# A nanobody against UPF0250 protein C8D91_1698, side chain by side chain

The starting design was a nanobody that rested its CDR3 loop against the strands of its target, UPF0250 protein C8D91_1698 from Pseudomonadota, while CDR1 and CDR2 met a nearby loop.

Target sequence: MIEMTDDIKEPNGFEFPCEYPVKAMGPNTDEFVKKITELVRQHAPEVSSNSVHSRVSSTGKYISVTVLVYAHSRNHLINIYQDLRADKEVVWTL

Starting nanobody: QVQLVESGGGVVQPGRSLRLSCAASGSISNIAVMGWYRQAPGKQRELVASIATSNDYTNYADSVKGRFTISRDNSKNTMYLQMNSLKPEDTAVYYCYAIKRRPGGSSGRPFSPYWGQGTQVTVSS

Modelled complex:
């Protein structure tokens, strides 16, 4: 399974806390969307349905799930992405 | 619409303890996360600790793990930071913060952050 990177890229002067769009792609199923949302919520309990949106790939086989979080720190994001990348259904993270 | 008031800062010798308090008032429903940031002169603001209001899930910066403890008293709408084994590198202004979850379905701004004015902690001999 290939993920984008272990590192969270920080632009010049990136400051926490901030709103950050966490993205994961995998099978186009409702179960996948729910699973990604719950994986993120374990680290970001402020997440609700208002924080989540998704976009289906051009072929319809994959879905990109975006969960907007209020990130506390770089380590906070690293921990979220570690859990996402450990999931066997996640094809790609951004 | 949310006011956060910090207290408990001061000057202490290395190895000693301080306890910071943050009292929340106003429209405090839907606060999802509370916590502490600190900023030393010339440095970037960094997370110290946070706590989720629904299940008390906590996060700590690596530099404070095992020394600092965050907690809440729901009956007083107050959050605490117990700071043990203080070191000179803990010297900073400490800011209480809170995140409210906004109602409604929007891709815009699902969260509202609130900050206290800060309290100085100085650790020196």

Residues are numbered sequentially along each chain, with no antibody scheme. All structures and effects on binding described here came from computation, and none was measured.

In CDR3, Phe111 lay against the target's Glu19, Glu46, Leu68, Val69 and Tyr70. Ile99 and Pro113 also met target Tyr70, Pro110 touched target Leu68, and Arg101 hydrogen-bonded to the backbone of target Pro45 and Glu46. The binder's Ala32 and Ala52 leaned on that same loop, and framework residues reached target Phe16, Pro17 and His72.

Each mutant was made from the working design, meaning the best one so far. Substitutions always refer to the nanobody.

## CDR3 and the target's strands

The first mutant combined Ala52Pro, Ile99Phe, Pro103Ser and Pro110Leu, and was predicted to bind worse. It altered residues that had rested on target Pro45, Tyr70 and Leu68, but it could not be placed reliably on the target, so the cause stayed unclear.

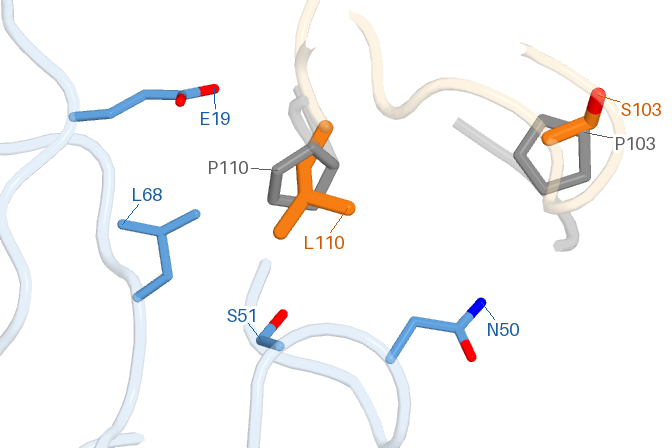
Pro110Leu and Pro103Ser, with old side chains in gray and new ones in orange, near target Glu19, Asn50, Ser51 and Leu68 in blue. Throughout, dashed lines are the polar contacts of just the one model drawn; the discussion ignores those that don't recur across predictions.

Val33Glu, Tyr97Arg, Ile99Phe and Ser106Tyr together were predicted to impair binding. Again there was no trustworthy structure. A glutamate near target Glu46 might be repelled, and the phenylalanine common to both mutants might crowd target Tyr70, but neither was tested alone.

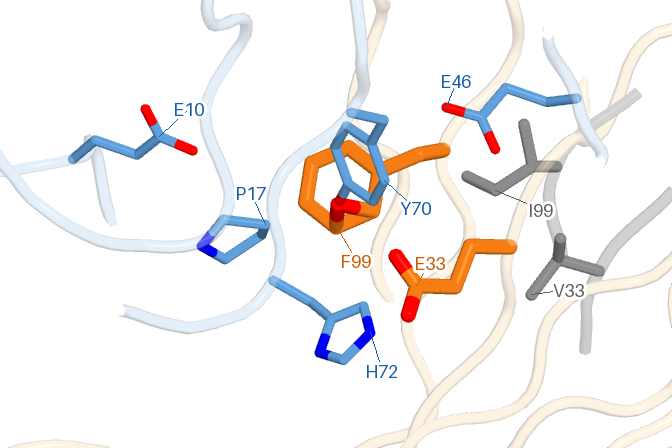
Val33Glu and Ile99Phe with target Glu46, Tyr70 and His72.

With Ala32Leu, Arg101Asp, Pro110Leu and Phe111Tyr, the nanobody was predicted to bind better, and this became the working design. Tyr111 kept the old ring's packing and added hydrogen bonds to target Ser51 and the backbone of target Leu68. Leu110 extended its reach to target Asn50 and Ser51, and the binder's backbone at both positions now bonded to target Glu19. Proline lacks a backbone NH, so replacing it may have helped this pairing.

The binder also shifted. Asp101 bonded to target Asn50 in place of the arginine's loop contacts, Leu32 stayed on target Glu46, and framework Tyr37 lost its bond to the backbone of target His72.

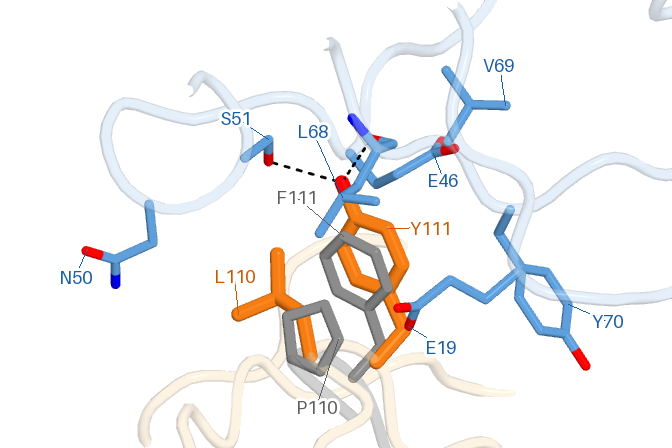
Phe111Tyr and Pro110Leu near target Glu19, Asn50, Ser51 and Leu68, with the old binder laid onto the new pose.

Ile99Leu alone was predicted to improve binding and was kept. Isoleucine had touched target Tyr70, whereas leucine reached target Glu46 as well. The two are the same size, so moving the branch farther from the backbone probably gave a better fit.

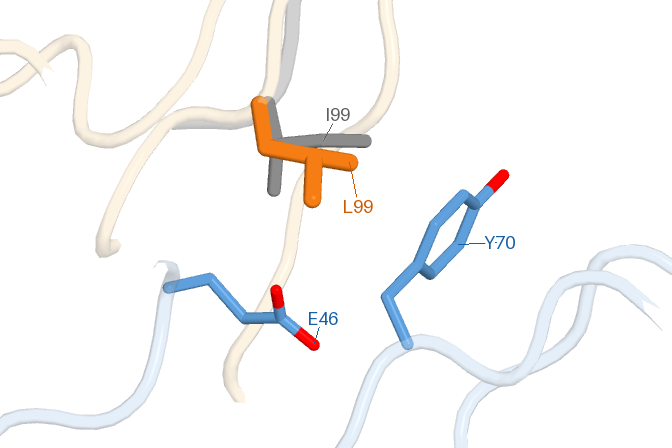
Ile99Leu with target Glu46 and Tyr70.

## Around target Glu19, Asn50 and Ser51

A mutant carrying Ala52Asp, Asn59Asp, Asp101Lys and Arg109Gly was expected to be a far weaker binder. It replaced the aspartate bonded to target Asn50 and removed the side chain lying on target Glu19. Either loss might have mattered, but its placement was too uncertain to tell.

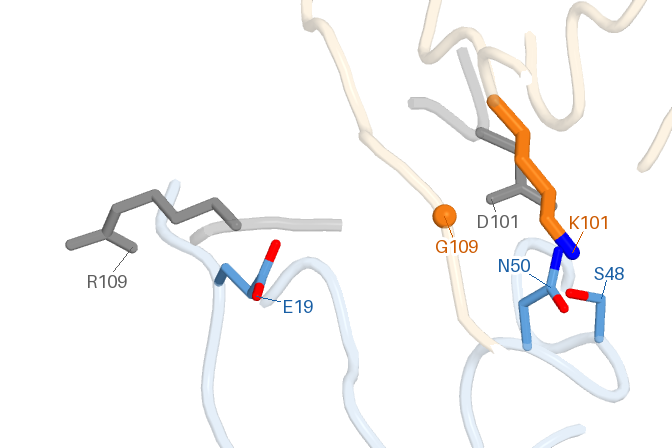
Arg109Gly and Asp101Lys, laid onto the earlier design's pose, with target Glu19, Ser48 and Asn50.

Tyr97Gln, Asp101His, Arg109Lys and Tyr111Thr were predicted to impair binding severely. No dependable model emerged. Threonine is probably too short to span the surface that Tyr111 covered, and the ring resting on target His72 was removed too.

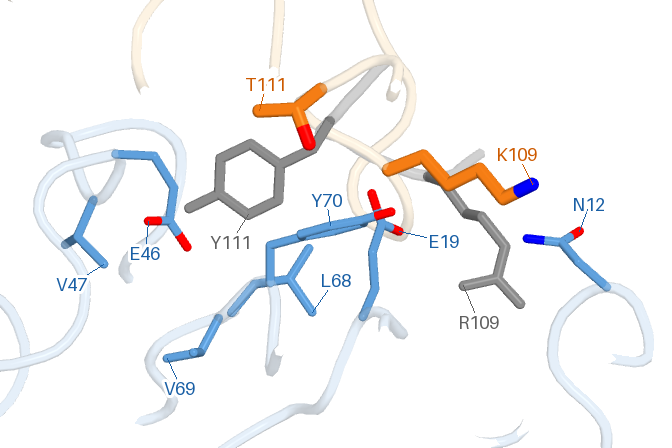
Tyr111Thr and Arg109Lys with target Glu19, Glu46, Leu68 and Tyr70.

The combination of Tyr97Ser, Asp101Glu, Leu110Met and Tyr111Asp was predicted to bind far worse. Its contacts could not be assigned, although an aspartate at 111 would plausibly both lose packing and bring negative charge close to target Glu19 and Glu46.

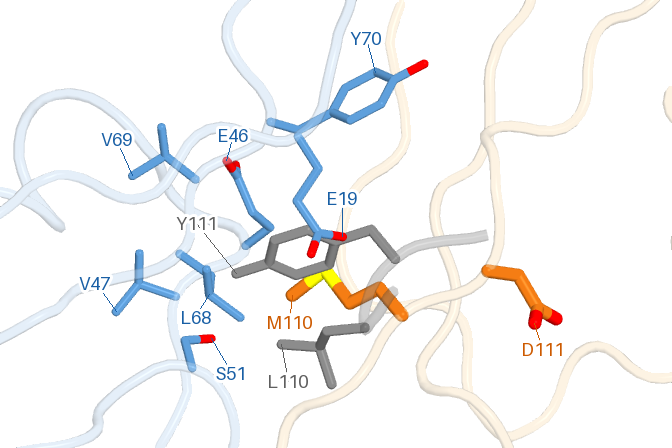
Leu110Met and Tyr111Asp, overlaid on the earlier design's pose, with target Glu19, Glu46, Ser51 and Leu68.

Tyr111Phe, on its own, was predicted to bind worse. The ring kept its packing partners, but the hydrogen bonds to target Ser51 and the backbone of target Leu68 disappeared, and the binder's Arg109 stopped packing against target Glu19. Since only a hydroxyl had been removed, this suggested that the site rewards a ring with a polar tip.

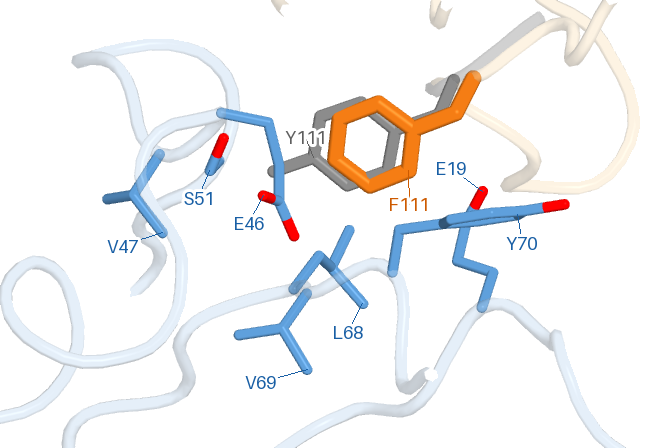
Tyr111Phe with target Glu19, Ser51, Leu68 and Tyr70.

## The target's Pro45 loop and the neighboring strands

Val33Ala, Ala52Gly, Ser107Pro and Pro113Ala gave a mutant expected to be a stronger binder, and all four were carried forward. Ala33 still met target Pro45 and Glu46, Gly52 still grazed target Pro45, and Ala113 stayed on target Tyr70. Pro107 made a new contact with target Leu68.

Unchanged residues responded too. In CDR2, Asn55 bonded to the backbone of target Pro45, while Tyr57 bonded to Glu38 and lay against Arg41 on the target's helix. Smaller side chains may have let CDR2 settle closer. In exchange, the binder's Tyr37 and Trp115 left target Pro17, and Arg109 lost its packing on target Glu19.

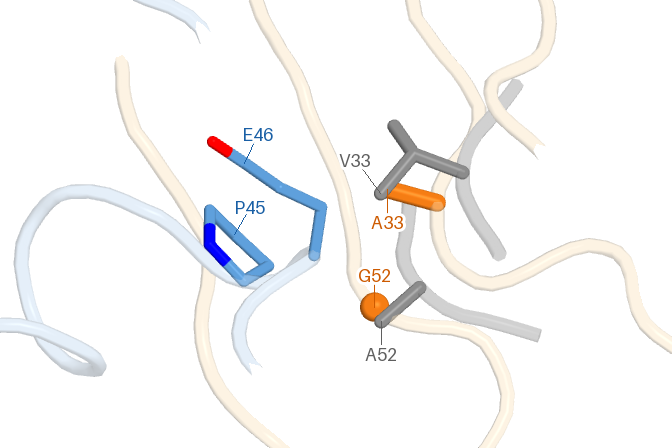
Val33Ala and Ala52Gly beside target Pro45 and Glu46.

Leu110Lys was predicted to leave binding about the same and was not adopted. Lysine kept the backbone bond to target Glu19 and the packing on target Asn50 and Leu68, presumably using its hydrocarbon stem, but no longer touched target Ser51. Elsewhere, Asp101 lost its bond to target Asn50 and Asn59 gained packing on target His43.

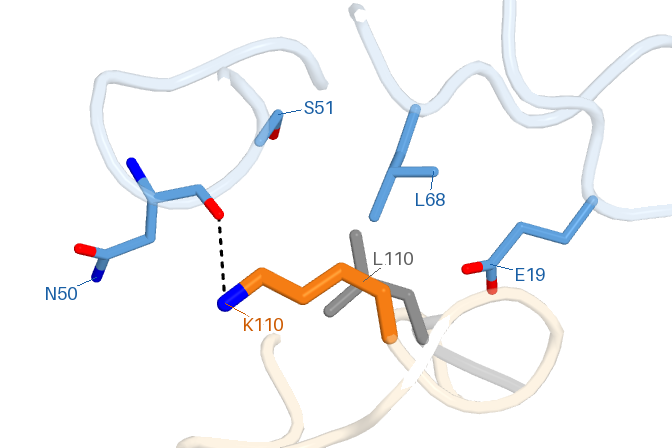
Leu110Lys with target Glu19, Asn50, Ser51 and Leu68.

The Leu32Phe mutant was expected to be a weaker binder. Phenylalanine stayed on target Glu46 and also reached target Ser48, so the contacts did not explain the result.

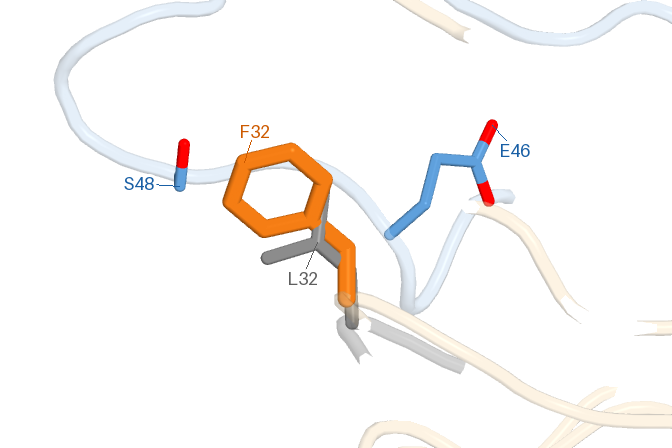
Leu32Phe with target Glu46 and Ser48.

Together, Leu32Ala, Leu110Pro, Tyr111Phe and Ser112Ala were predicted to impair binding. The tyrosine's hydroxyl bonds vanished, positions 108 and 110 lost their backbone bonds to target Glu19, Asp101 no longer bonded to target Asn50, and Pro107 left target Leu68. A new salt bridge from Arg109 to target Glu19 apparently could not make up for the looser loop.

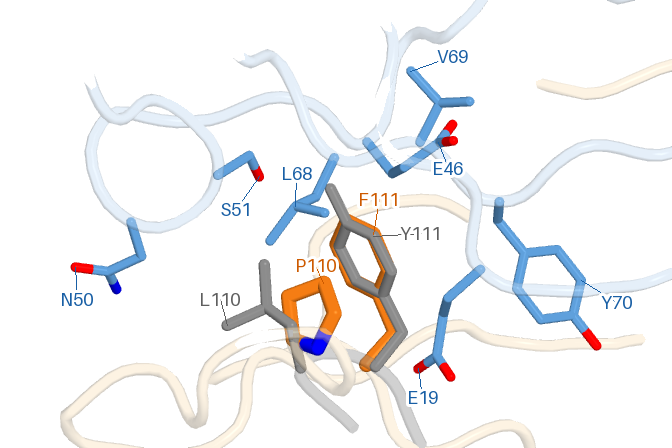
Tyr111Phe and Leu110Pro with target Glu19, Asn50, Ser51 and Leu68.

With Ala33His, Arg109Lys and Tyr111Lys, the nanobody was predicted to bind far worse. Its position on the target was unresolved. Lysine at 111 might complement the nearby target glutamates, but it lacks tyrosine's flat face, and histidine at 33 may have crowded target Pro45.

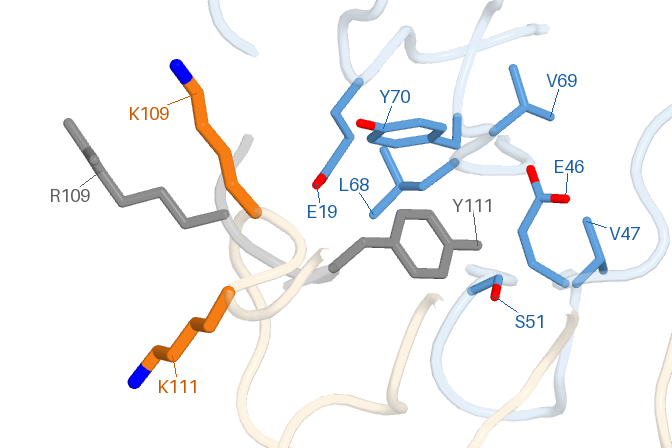
Tyr111Lys and Arg109Lys, laid onto the earlier design's pose, with target Glu19, Glu46, Leu68 and Tyr70.

## CDR2 and the target's helix

Asn55Ser, Tyr57Phe, Tyr97Ser and Tyr111Phe yielded what was expected to be a much weaker binder. Each position lost hydrogen bonding to the target: 55 to the Pro45 backbone, 57 to Glu38, 97 to His72, and 111 to Ser51 and the Leu68 backbone. Both phenylalanines still packed well, which pointed to the polar contacts, although Ser97 also gave up packing on target His72.

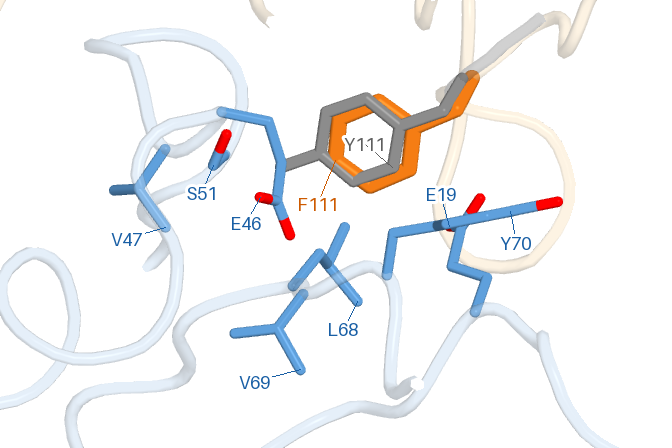
Tyr111Phe with target Glu46, Ser51, Leu68 and Val69.

Ile51Phe, Gly52Trp, Leu99Met and Arg109Lys were predicted to impair binding greatly. The binder's Ile51 and Gly52 had only brushed target Pro45. Large rings there might have pushed CDR2 away, but no reliable structure was available to check this.

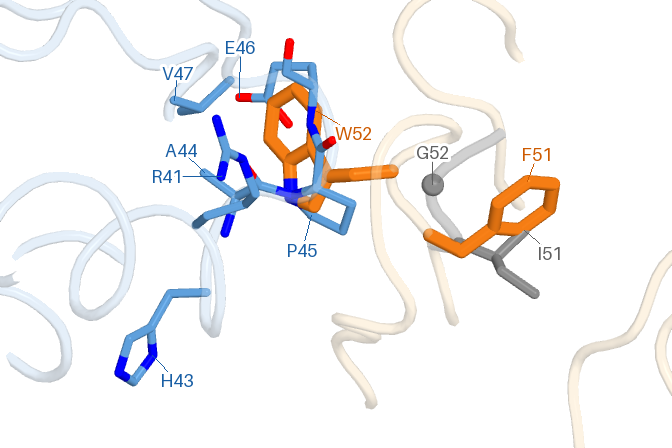
Gly52Trp and Ile51Phe, overlaid on the earlier design's pose, with target Arg41, His43, Pro45 and Val47.

The single mutant Gly52Arg was predicted to bind far worse. Arginine added packing and bonded to the backbone of target Pro45 and Val47, but brought its positive charge close to target Arg41. The binder moved, Asn55 lost its bond to target Pro45, and Tyr57 lost its hold on target Glu38 and Arg41. Both bulk and repulsion probably contributed.

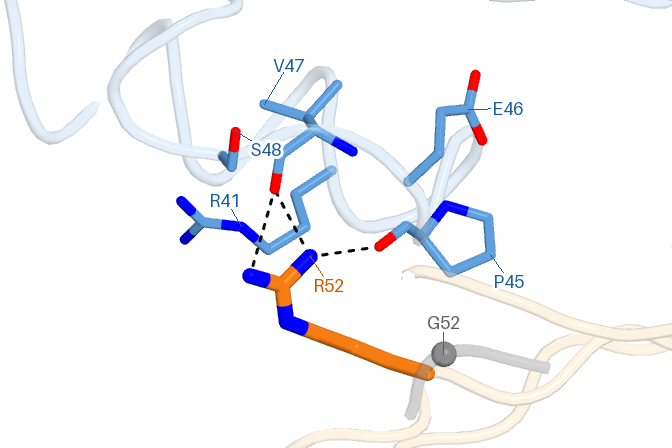
Gly52Arg with target Arg41, Pro45 and Val47.

Thr58Leu, Arg109Asn and Ser112Ala were predicted to improve binding and were kept. Neither Leu58 nor Ala112 made lasting contact with the target, and Asn109 simply preserved the backbone bond to target Glu19. The gains lay on either side of Leu58: Tyr57 now packed against target Glu38, and Asn59 lay on target His43 while switching its hydrogen bond from that residue's backbone to the backbone of target Gln42. Asn55 lost its bond to target Pro45. CDR2 may have sat better on the helix, though no single substitution could be credited.

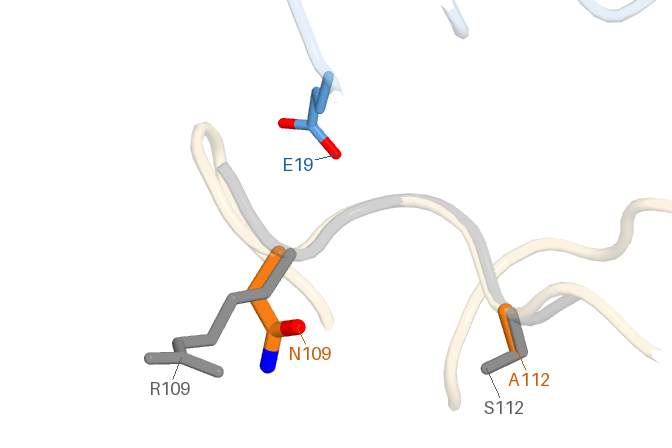
Arg109Asn and Ser112Ala with target Glu19.

## What this target wants

That last mutant was the best design overall. Its interface was modelled with confidence, and it was predicted to bind far better than the start. It carried Ala32Leu, Val33Ala, Ala52Gly, Thr58Leu, Ile99Leu, Arg101Asp, Ser107Pro, Arg109Asn, Pro110Leu, Phe111Tyr, Ser112Ala and Pro113Ala.

Final nanobody: QVQLVESGGGVVQPGRSLRLSCAASGSISNILAMGWYRQAPGKQRELVASIGTSNDYLNYADSVKGRFTISRDNSKNTMYLQMNSLKPEDTAVYYCYALKDRPGGSPGNLYAAYWGQGTQVTVSS

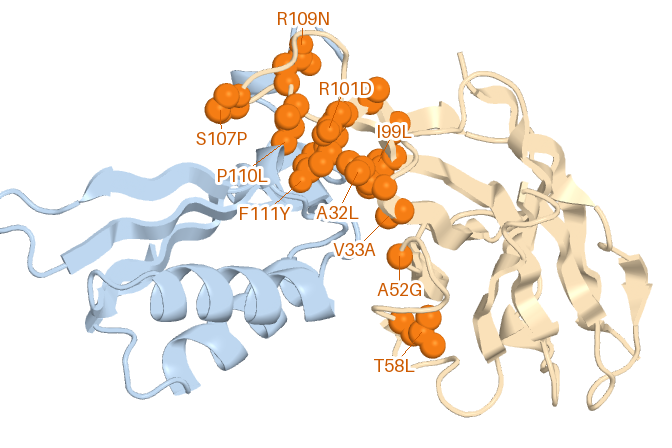
The whole final complex, with the target in pale blue, the binder in pale orange and side chains that differ from the start as orange spheres.

The predictions favor a CDR3 whose backbone from 108 to 111 hydrogen-bonds to target Glu19. At its center they favor tyrosine at 111, with the ring against target Leu68, Val69 and Tyr70 and the hydroxyl bonded to target Ser51 and the Leu68 backbone. Leucine suits position 99, between target Glu46 and Tyr70. Position 110 accepts leucine or lysine, both of which lay hydrocarbon against target Leu68.

Around that core, the favored design has leucine at 32, small residues at 33 and 52 facing target Pro45, and aspartate at 101 reaching target Asn50. Tyrosines at 57 and 97 bond to target Glu38 and His72 respectively. Apart from 32 and 52, these positions were only changed in groups, so their individual worth is less certain.

The predictions argue against phenylalanine at 32, a bulky positive residue at 52 near target Arg41, and giving up the ring or hydroxyl at 111. They favor a new contact mainly when it leaves the central packing and hydrogen bonds in place.